Engineer: The target is a MoaD/ThiS family protein from a Thermoproteota archaeon: MQRLPKKFEVHLFGRVRDVIKSKKLELEVEGVETLGDLLQHLWKVLSPDARSILFEGKGVLKPFYLIVVEGREVRLPKDLKLRLRDGASLKILPPIGAG

The starting nanobody, numbered sequentially along its chain, is: QVQLQESGGGLVQAGGSLRLSCAASGNTSSIDYIGWYRQAPGKEREFVAAISRGGSTIYADSVKGRFTISRDNAKNTVYLQMNSLKPEDTAVYYCASGGYDYWGQGTQVTVSS

Analyst: All structures and binding effects here are computed predictions, presumably reasonable but not measured.

Engineer: What happens with I58R and Y100L in the binder?

Analyst: I58, in CDR2, rests against the target's L25, L27 and V45, and Y100, in CDR3, against its S47 and P48. The variant ranks far worse than the start and has no reliable pose. A charged arginine probably suits that hydrophobic patch poorly, though either replacement could contribute.

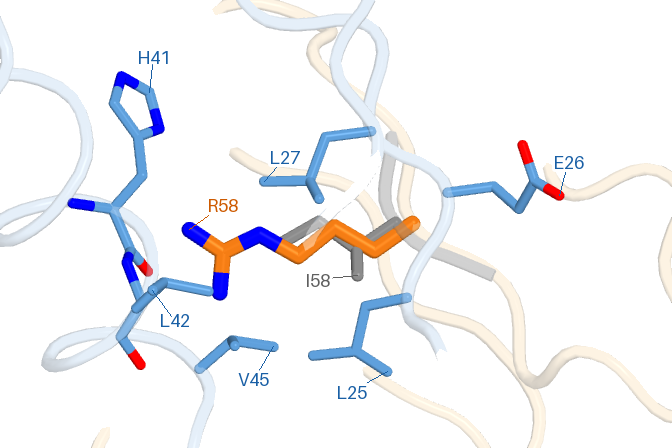
I58R on the earlier pose near target L25, L27 and V45, with the old side chain gray, the new one orange and target residues blue. Throughout, dashed lines are the polar contacts of just the one model drawn; some don't hold up in repeat predictions, and the text doesn't count them.

Engineer: What about T28I, G54S and Y100L?

Analyst: Binder T28 has no steady contact, G54 grazes target E30, and Y100 lies against target S47 and P48. This variant ranks far better and becomes the best design so far. S54 hydrogen-bonds to E30, L100 keeps the tyrosine's partners, and I28 stays out of contact. The new hydroxyl may help, but its effect is not isolated. Since Y100L is tolerated here, I58R looks like the earlier problem.

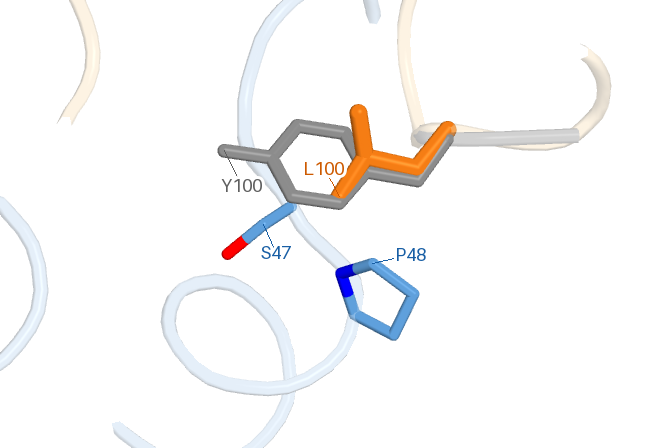
Y100L beside target S47 and P48.

Engineer: Building on that, how do D32T, Y33R and S54R fare?

Analyst: Binder D32 forms a salt bridge with target K44, Y33 hydrogen-bonds to target H41 and leans on K44 and V45, and S54 bonds to target E30. The set is predicted to be very harmful. The nanobody adopts a different pose, with T32 and R33 bonding to target E73, R33 also to the backbone of target F64, and R54 finding no steady partner. Removing several contacts at once probably undermines the original site.

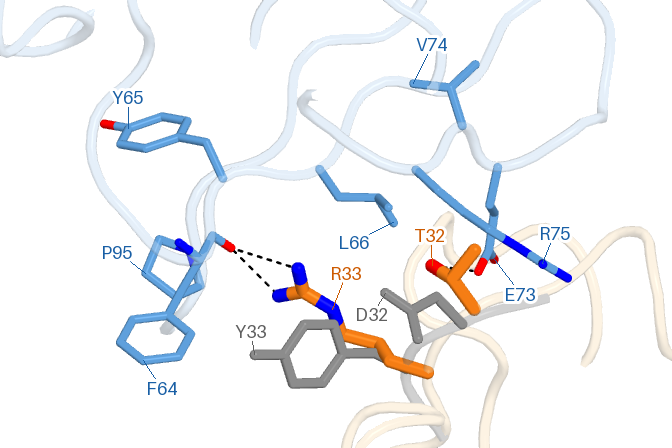
Y33R and D32T near target F64 and E73, with the old binder laid onto the variant's pose.

Engineer: And T57M with G98W?

Analyst: Binder T57 pairs backbone to backbone with target E28, while G98 brushes target K44, V45 and R51. Predicted binding is far worse, and no dependable pose emerges. There may be too little room for tryptophan where glycine approaches the target's helix.

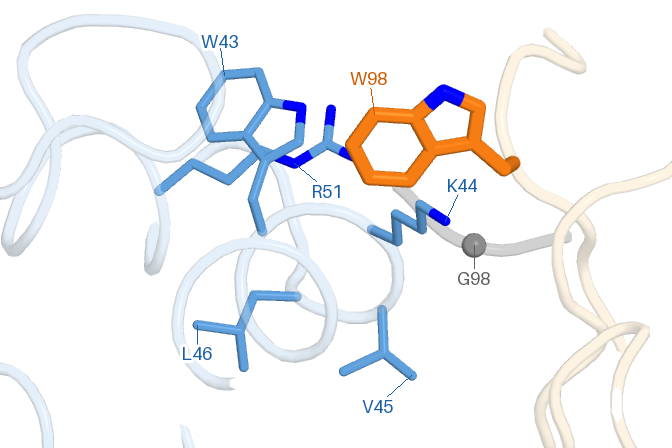
G98W on the earlier pose, near target K44, V45 and R51.

Engineer: What do Y59R and L100W do?

Analyst: Binder Y59 shares a backbone hydrogen bond with target E26, and L100 sits against target S47 and P48. The variant ranks better, so both replacements carry forward. The new residues keep those contacts, and salt bridges appear from binder D61 to target K24 and from binder K64 to target E26. Arginine may suit this acidic strand, although the tryptophan could equally contribute.

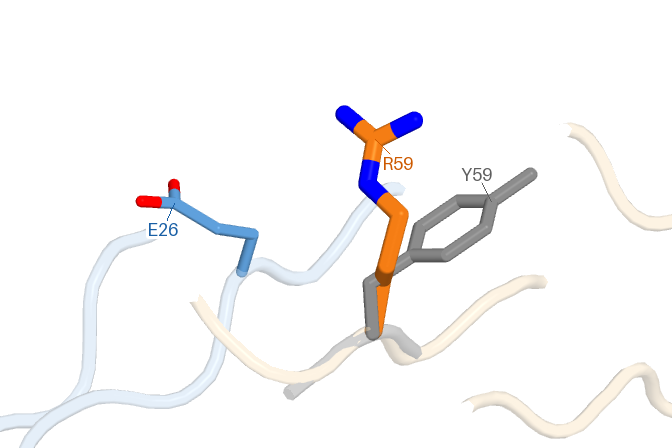
Y59R beside target E26.

Engineer: How about S56Q and I58P?

Analyst: Binder S56 touches target V29 and hydrogen-bonds to the backbone of E30, while I58 covers the hydrophobic patch. This pair ranks far worse than the best design so far, with no convincing placement. Proline lacks a backbone NH and restricts the chain's shape, so it may distort the stretch that pairs with the target's strand.

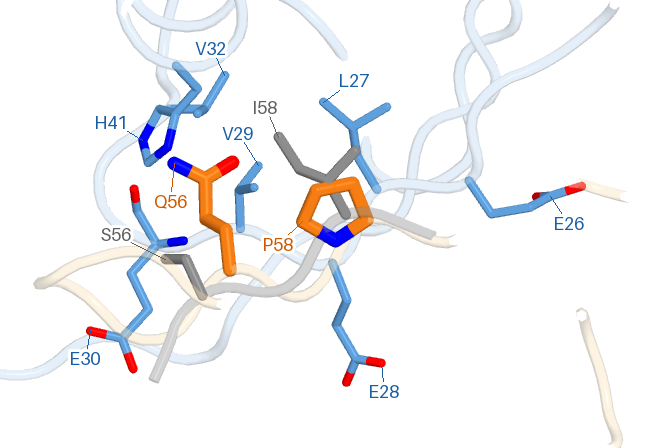
S56Q and I58P on the earlier pose, near target L27, V29 and E30.

Engineer: And S56D together with G98H?

Analyst: Binder S56 lies against target V29 and E30, and G98 skims target K44, V45 and R51. The combination is predicted to be very harmful, and the pose becomes uncertain. Aspartate may be repelled by target E28 and E30, or histidine may crowd the helix.

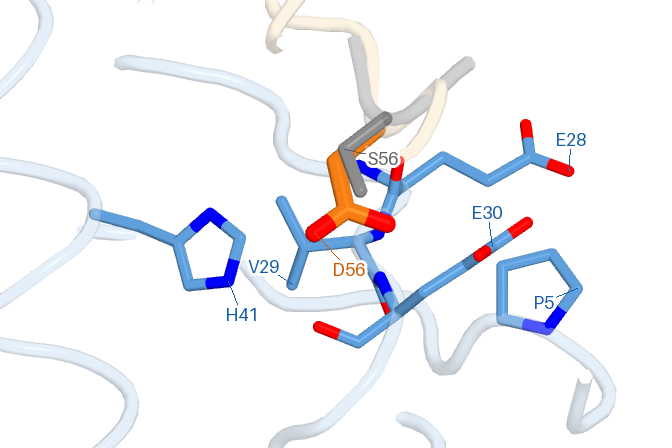
S56D on the earlier pose, near target E28, V29 and E30.

Engineer: What comes of I58Y and G99A?

Analyst: Binder I58 contacts target L25, L27 and V45, and G99 makes a backbone hydrogen bond with target L46. The variant ranks far worse and cannot be placed reliably. Tyrosine may fit the patch badly, and even a methyl group at 99 could hinder the backbone's close approach.

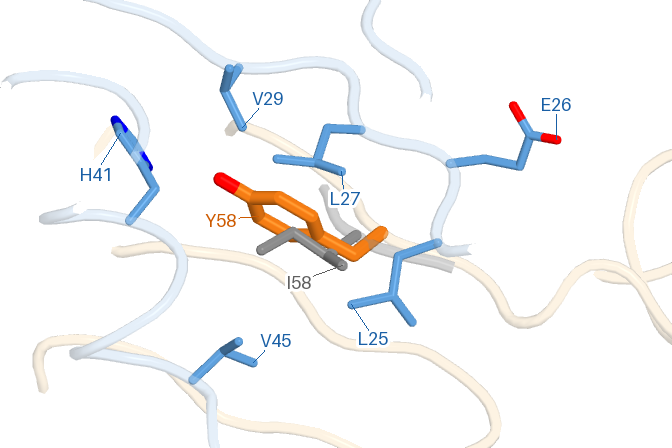
I58Y on the earlier pose, near target L25, L27 and V45.

Engineer: Suppose the replacements are T57I and W100R?

Analyst: Binder T57 pairs with the backbone of target E28, and W100 rests on target S47 and P48. This one ranks worse. Both sets of contacts survive, and binder G99 even gains a backbone bond to target K44, so the contacts do not explain the drop.

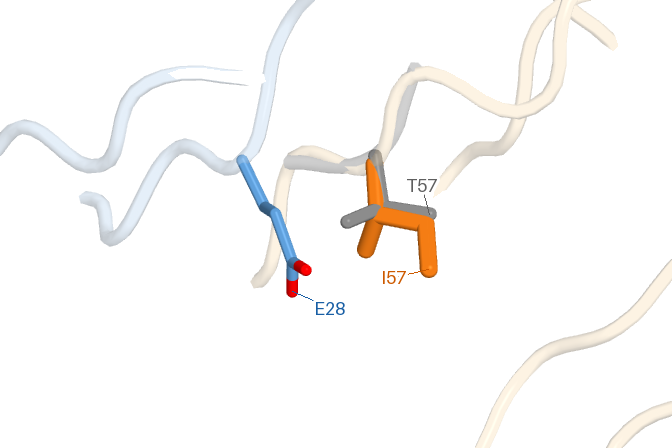
T57I beside target E28.

Engineer: What about S54N with I58P?

Analyst: In the best design so far, S54 only grazes target E30, while I58 sits on the hydrophobic patch. The variant is predicted to bind far worse, without a trustworthy pose. Both variants containing P58 behave this way, which casts suspicion on the proline.

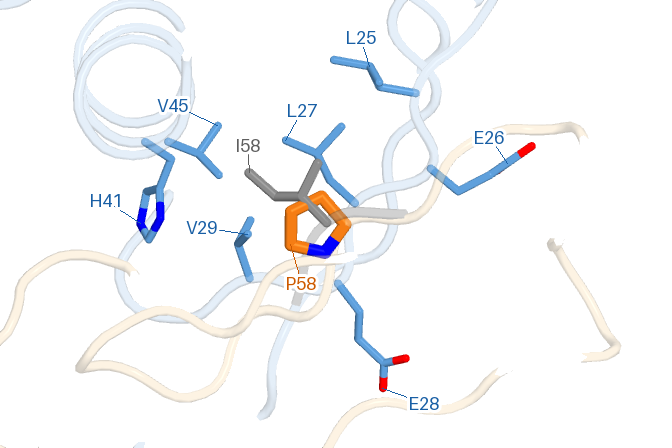
I58P on the earlier pose, near target L25, L27 and V45.

Engineer: And S54F with G98S?

Analyst: Both old residues make only glancing contact, S54 with target E30 and G98 with target K44, V45 and R51. The pair ranks far worse and leaves the pose unresolved. Those light contacts explain little. Phenylalanine may be too bulky, or CDR3 may depend on glycine's flexibility.

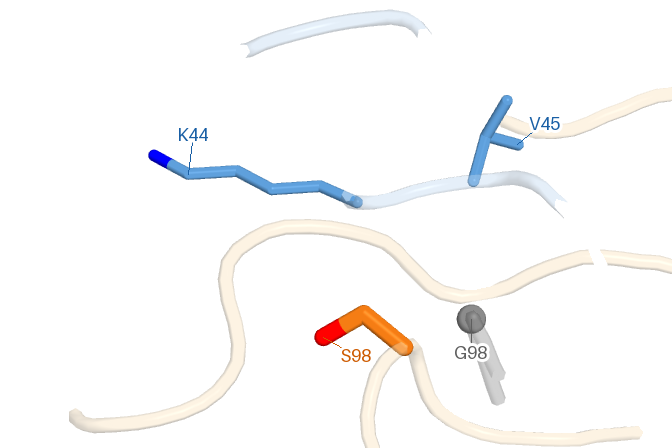
G98S beside target K44 and V45.

Engineer: How do T57V and G98N compare?

Analyst: Binder T57 bonds to the backbone of target E28, and G98 lightly meets target K44, V45 and R51. Together the replacements are predicted to be harmful. V57 keeps the bond, and N98 brushes K44 and R51. Binder G99 switches its backbone bond from target L46 to K44, while Y33 and I58 gain packing against target H41. CDR3 may be shifting to accommodate asparagine. The pose survives, so size at 98 is probably not the whole story.

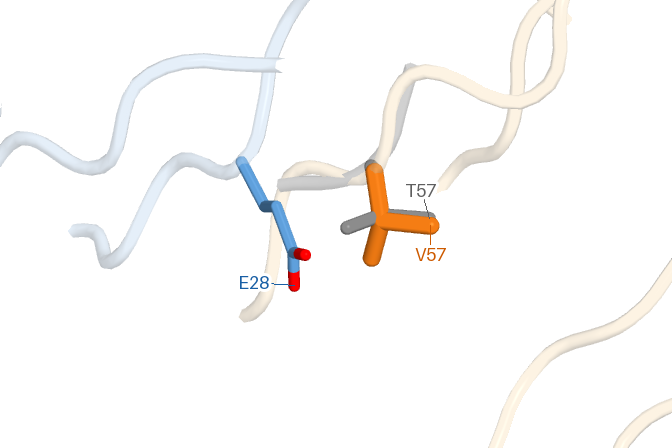
T57V beside target E28.

Engineer: What happens with Y33F, S56N and I58M?

Analyst: Binder Y33 bonds to target H41 and touches K44 and V45, S56 meets target V29 and E30, and I58 covers the hydrophobic patch. The variant ranks far worse, with no secure pose. Phenylalanine lacks tyrosine's hydroxyl, asparagine is larger than serine, and methionine loses isoleucine's branching. Any of these modest changes could spoil a close fit.

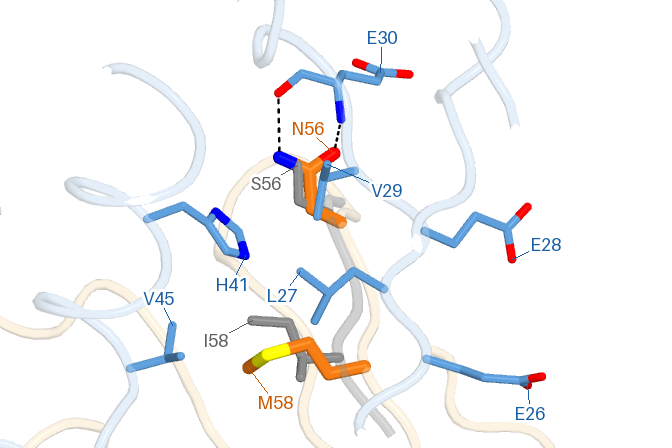
I58M and S56N near target L27, V29, E30 and V45.

Engineer: And Y33L, S54K and S56R?

Analyst: Binder Y33 engages target H41, K44 and V45, S54 skims target E30, and S56 contacts V29 and E30. Predicted binding is far worse, and the placement is unreliable. Positive charge near the target's glutamates apparently cannot make up for losing the aromatic ring and small serines.

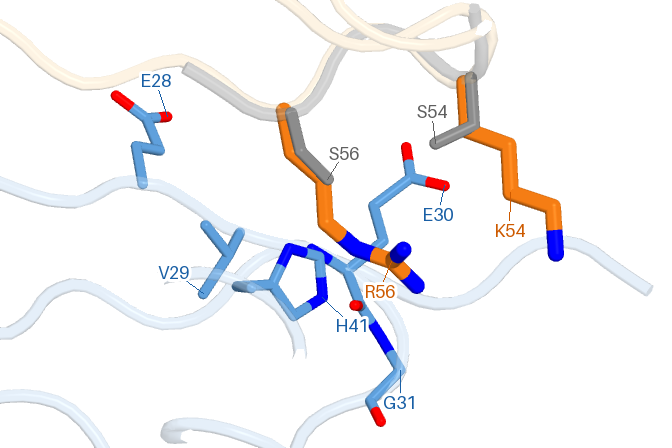
S56R and S54K on the earlier pose, near target E28, V29 and E30.

Engineer: What about S54G, G98N and W100N?

Analyst: Binder S54 brushes target E30, G98 brushes target K44, V45 and R51, and W100 lies on target S47 and P48. This set ranks far worse. G54 and N100 keep the same partners, N98 grazes only K44, and binder G99 loses its backbone bond to target L46. That loss may matter, since no substitute bond appears this time.

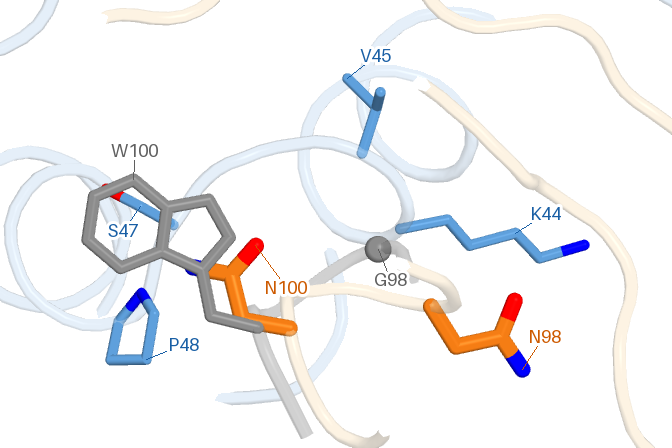
W100N and G98N near target K44, V45, S47 and P48.

Engineer: How does T57I do alongside G98V?

Analyst: Binder T57 pairs with target E28, and G98 sits lightly against target K44, V45 and R51. The pair is predicted to be very harmful and yields no credible pose. The earlier variant with T57I keeps its pose, so the branched valine at 98 is the likelier cause.

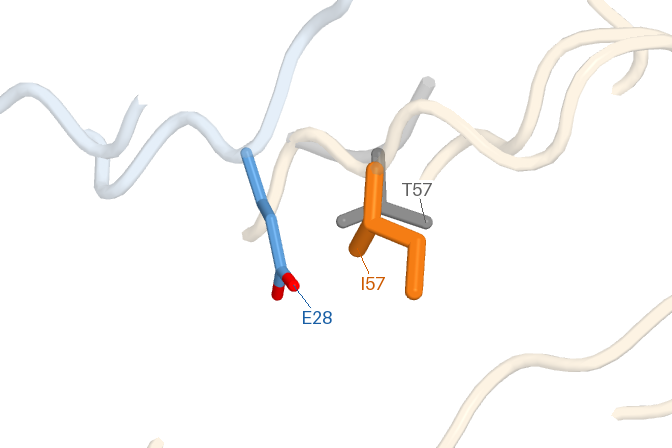
T57I next to target E28.

Engineer: And S29R with W100T?

Analyst: Binder S29, in CDR1, has no steady contact, and W100 rests on target S47 and P48. The variant ranks better and becomes the best design so far. R29 also lacks a steady partner, and T100 touches only S47. Binder G99 trades its backbone bond to target L46 for bonds to K44 and V45, while binder Y37 loses its bond to the V45 backbone. CDR3 may settle more favorably against the helix, but an indirect effect of R29 cannot be excluded.

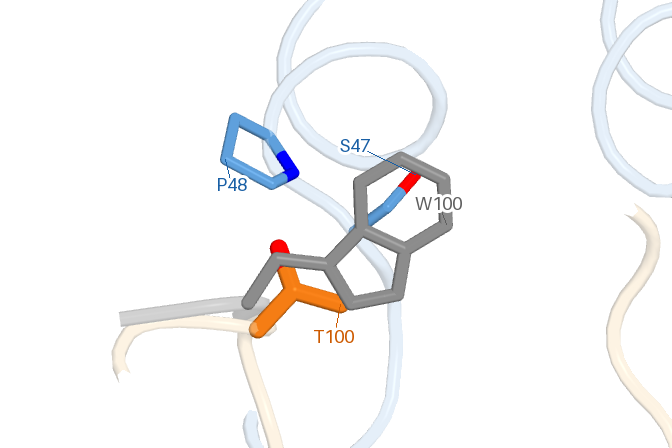
W100T beside target S47 and P48.

Engineer: Which design is best overall?

Analyst: That one, which carries T28I, S29R, G54S, Y59R and Y100T. It ranks far better than the start, and its interface is predicted with confidence. Its sequence is: QVQLQESGGGLVQAGGSLRLSCAASGNIRSIDYIGWYRQAPGKEREFVAAISRSGSTIRADSVKGRFTISRDNAKNTVYLQMNSLKPEDTAVYYCASGGTDYWGQGTQVTVSS

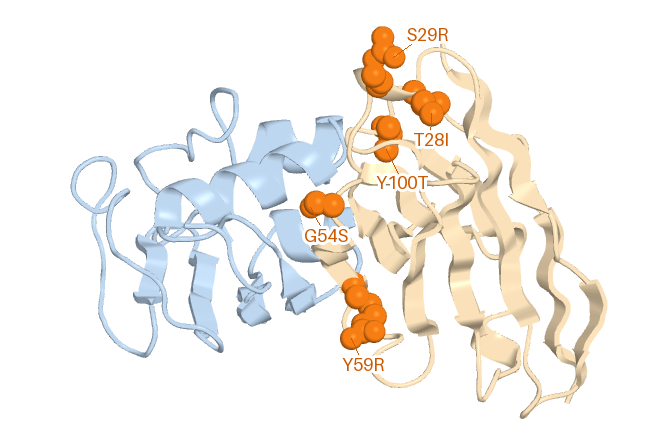
The final complex, with the target pale blue, the binder pale orange and side chains that differ from the start as orange spheres.

Engineer: What does this target want from a binder?

Analyst: The predictions favor a CDR2 that pairs with the target's strand, with binder 57 and 59 bonding through their backbones to target E28 and E26. They favor a small serine at 56, threonine at 57, and hydrophobic isoleucine at 58 against target L25, L27 and V45. At the target's helix, they favor a tyrosine at binder 33 that both packs and hydrogen-bonds, and glycines at 98 and 99 that probably let the backbone come close.

The framework contributes too. Binder F47 covers target L25 and V45, D61 bonds to target S22 and K24, E44 and E46 meet target K21, and K64 forms a salt bridge with target E26.

Serine at binder 54 and arginine at 59 appear in improved variants, as do leucine, tryptophan and threonine at 100, so that position shows no simple size preference. Replacements always come in groups, which makes each preference an inference. With that caution, the predictions argue against replacing Y33 or I58, enlarging S54 or S56, and adding side chains at 98 or 99.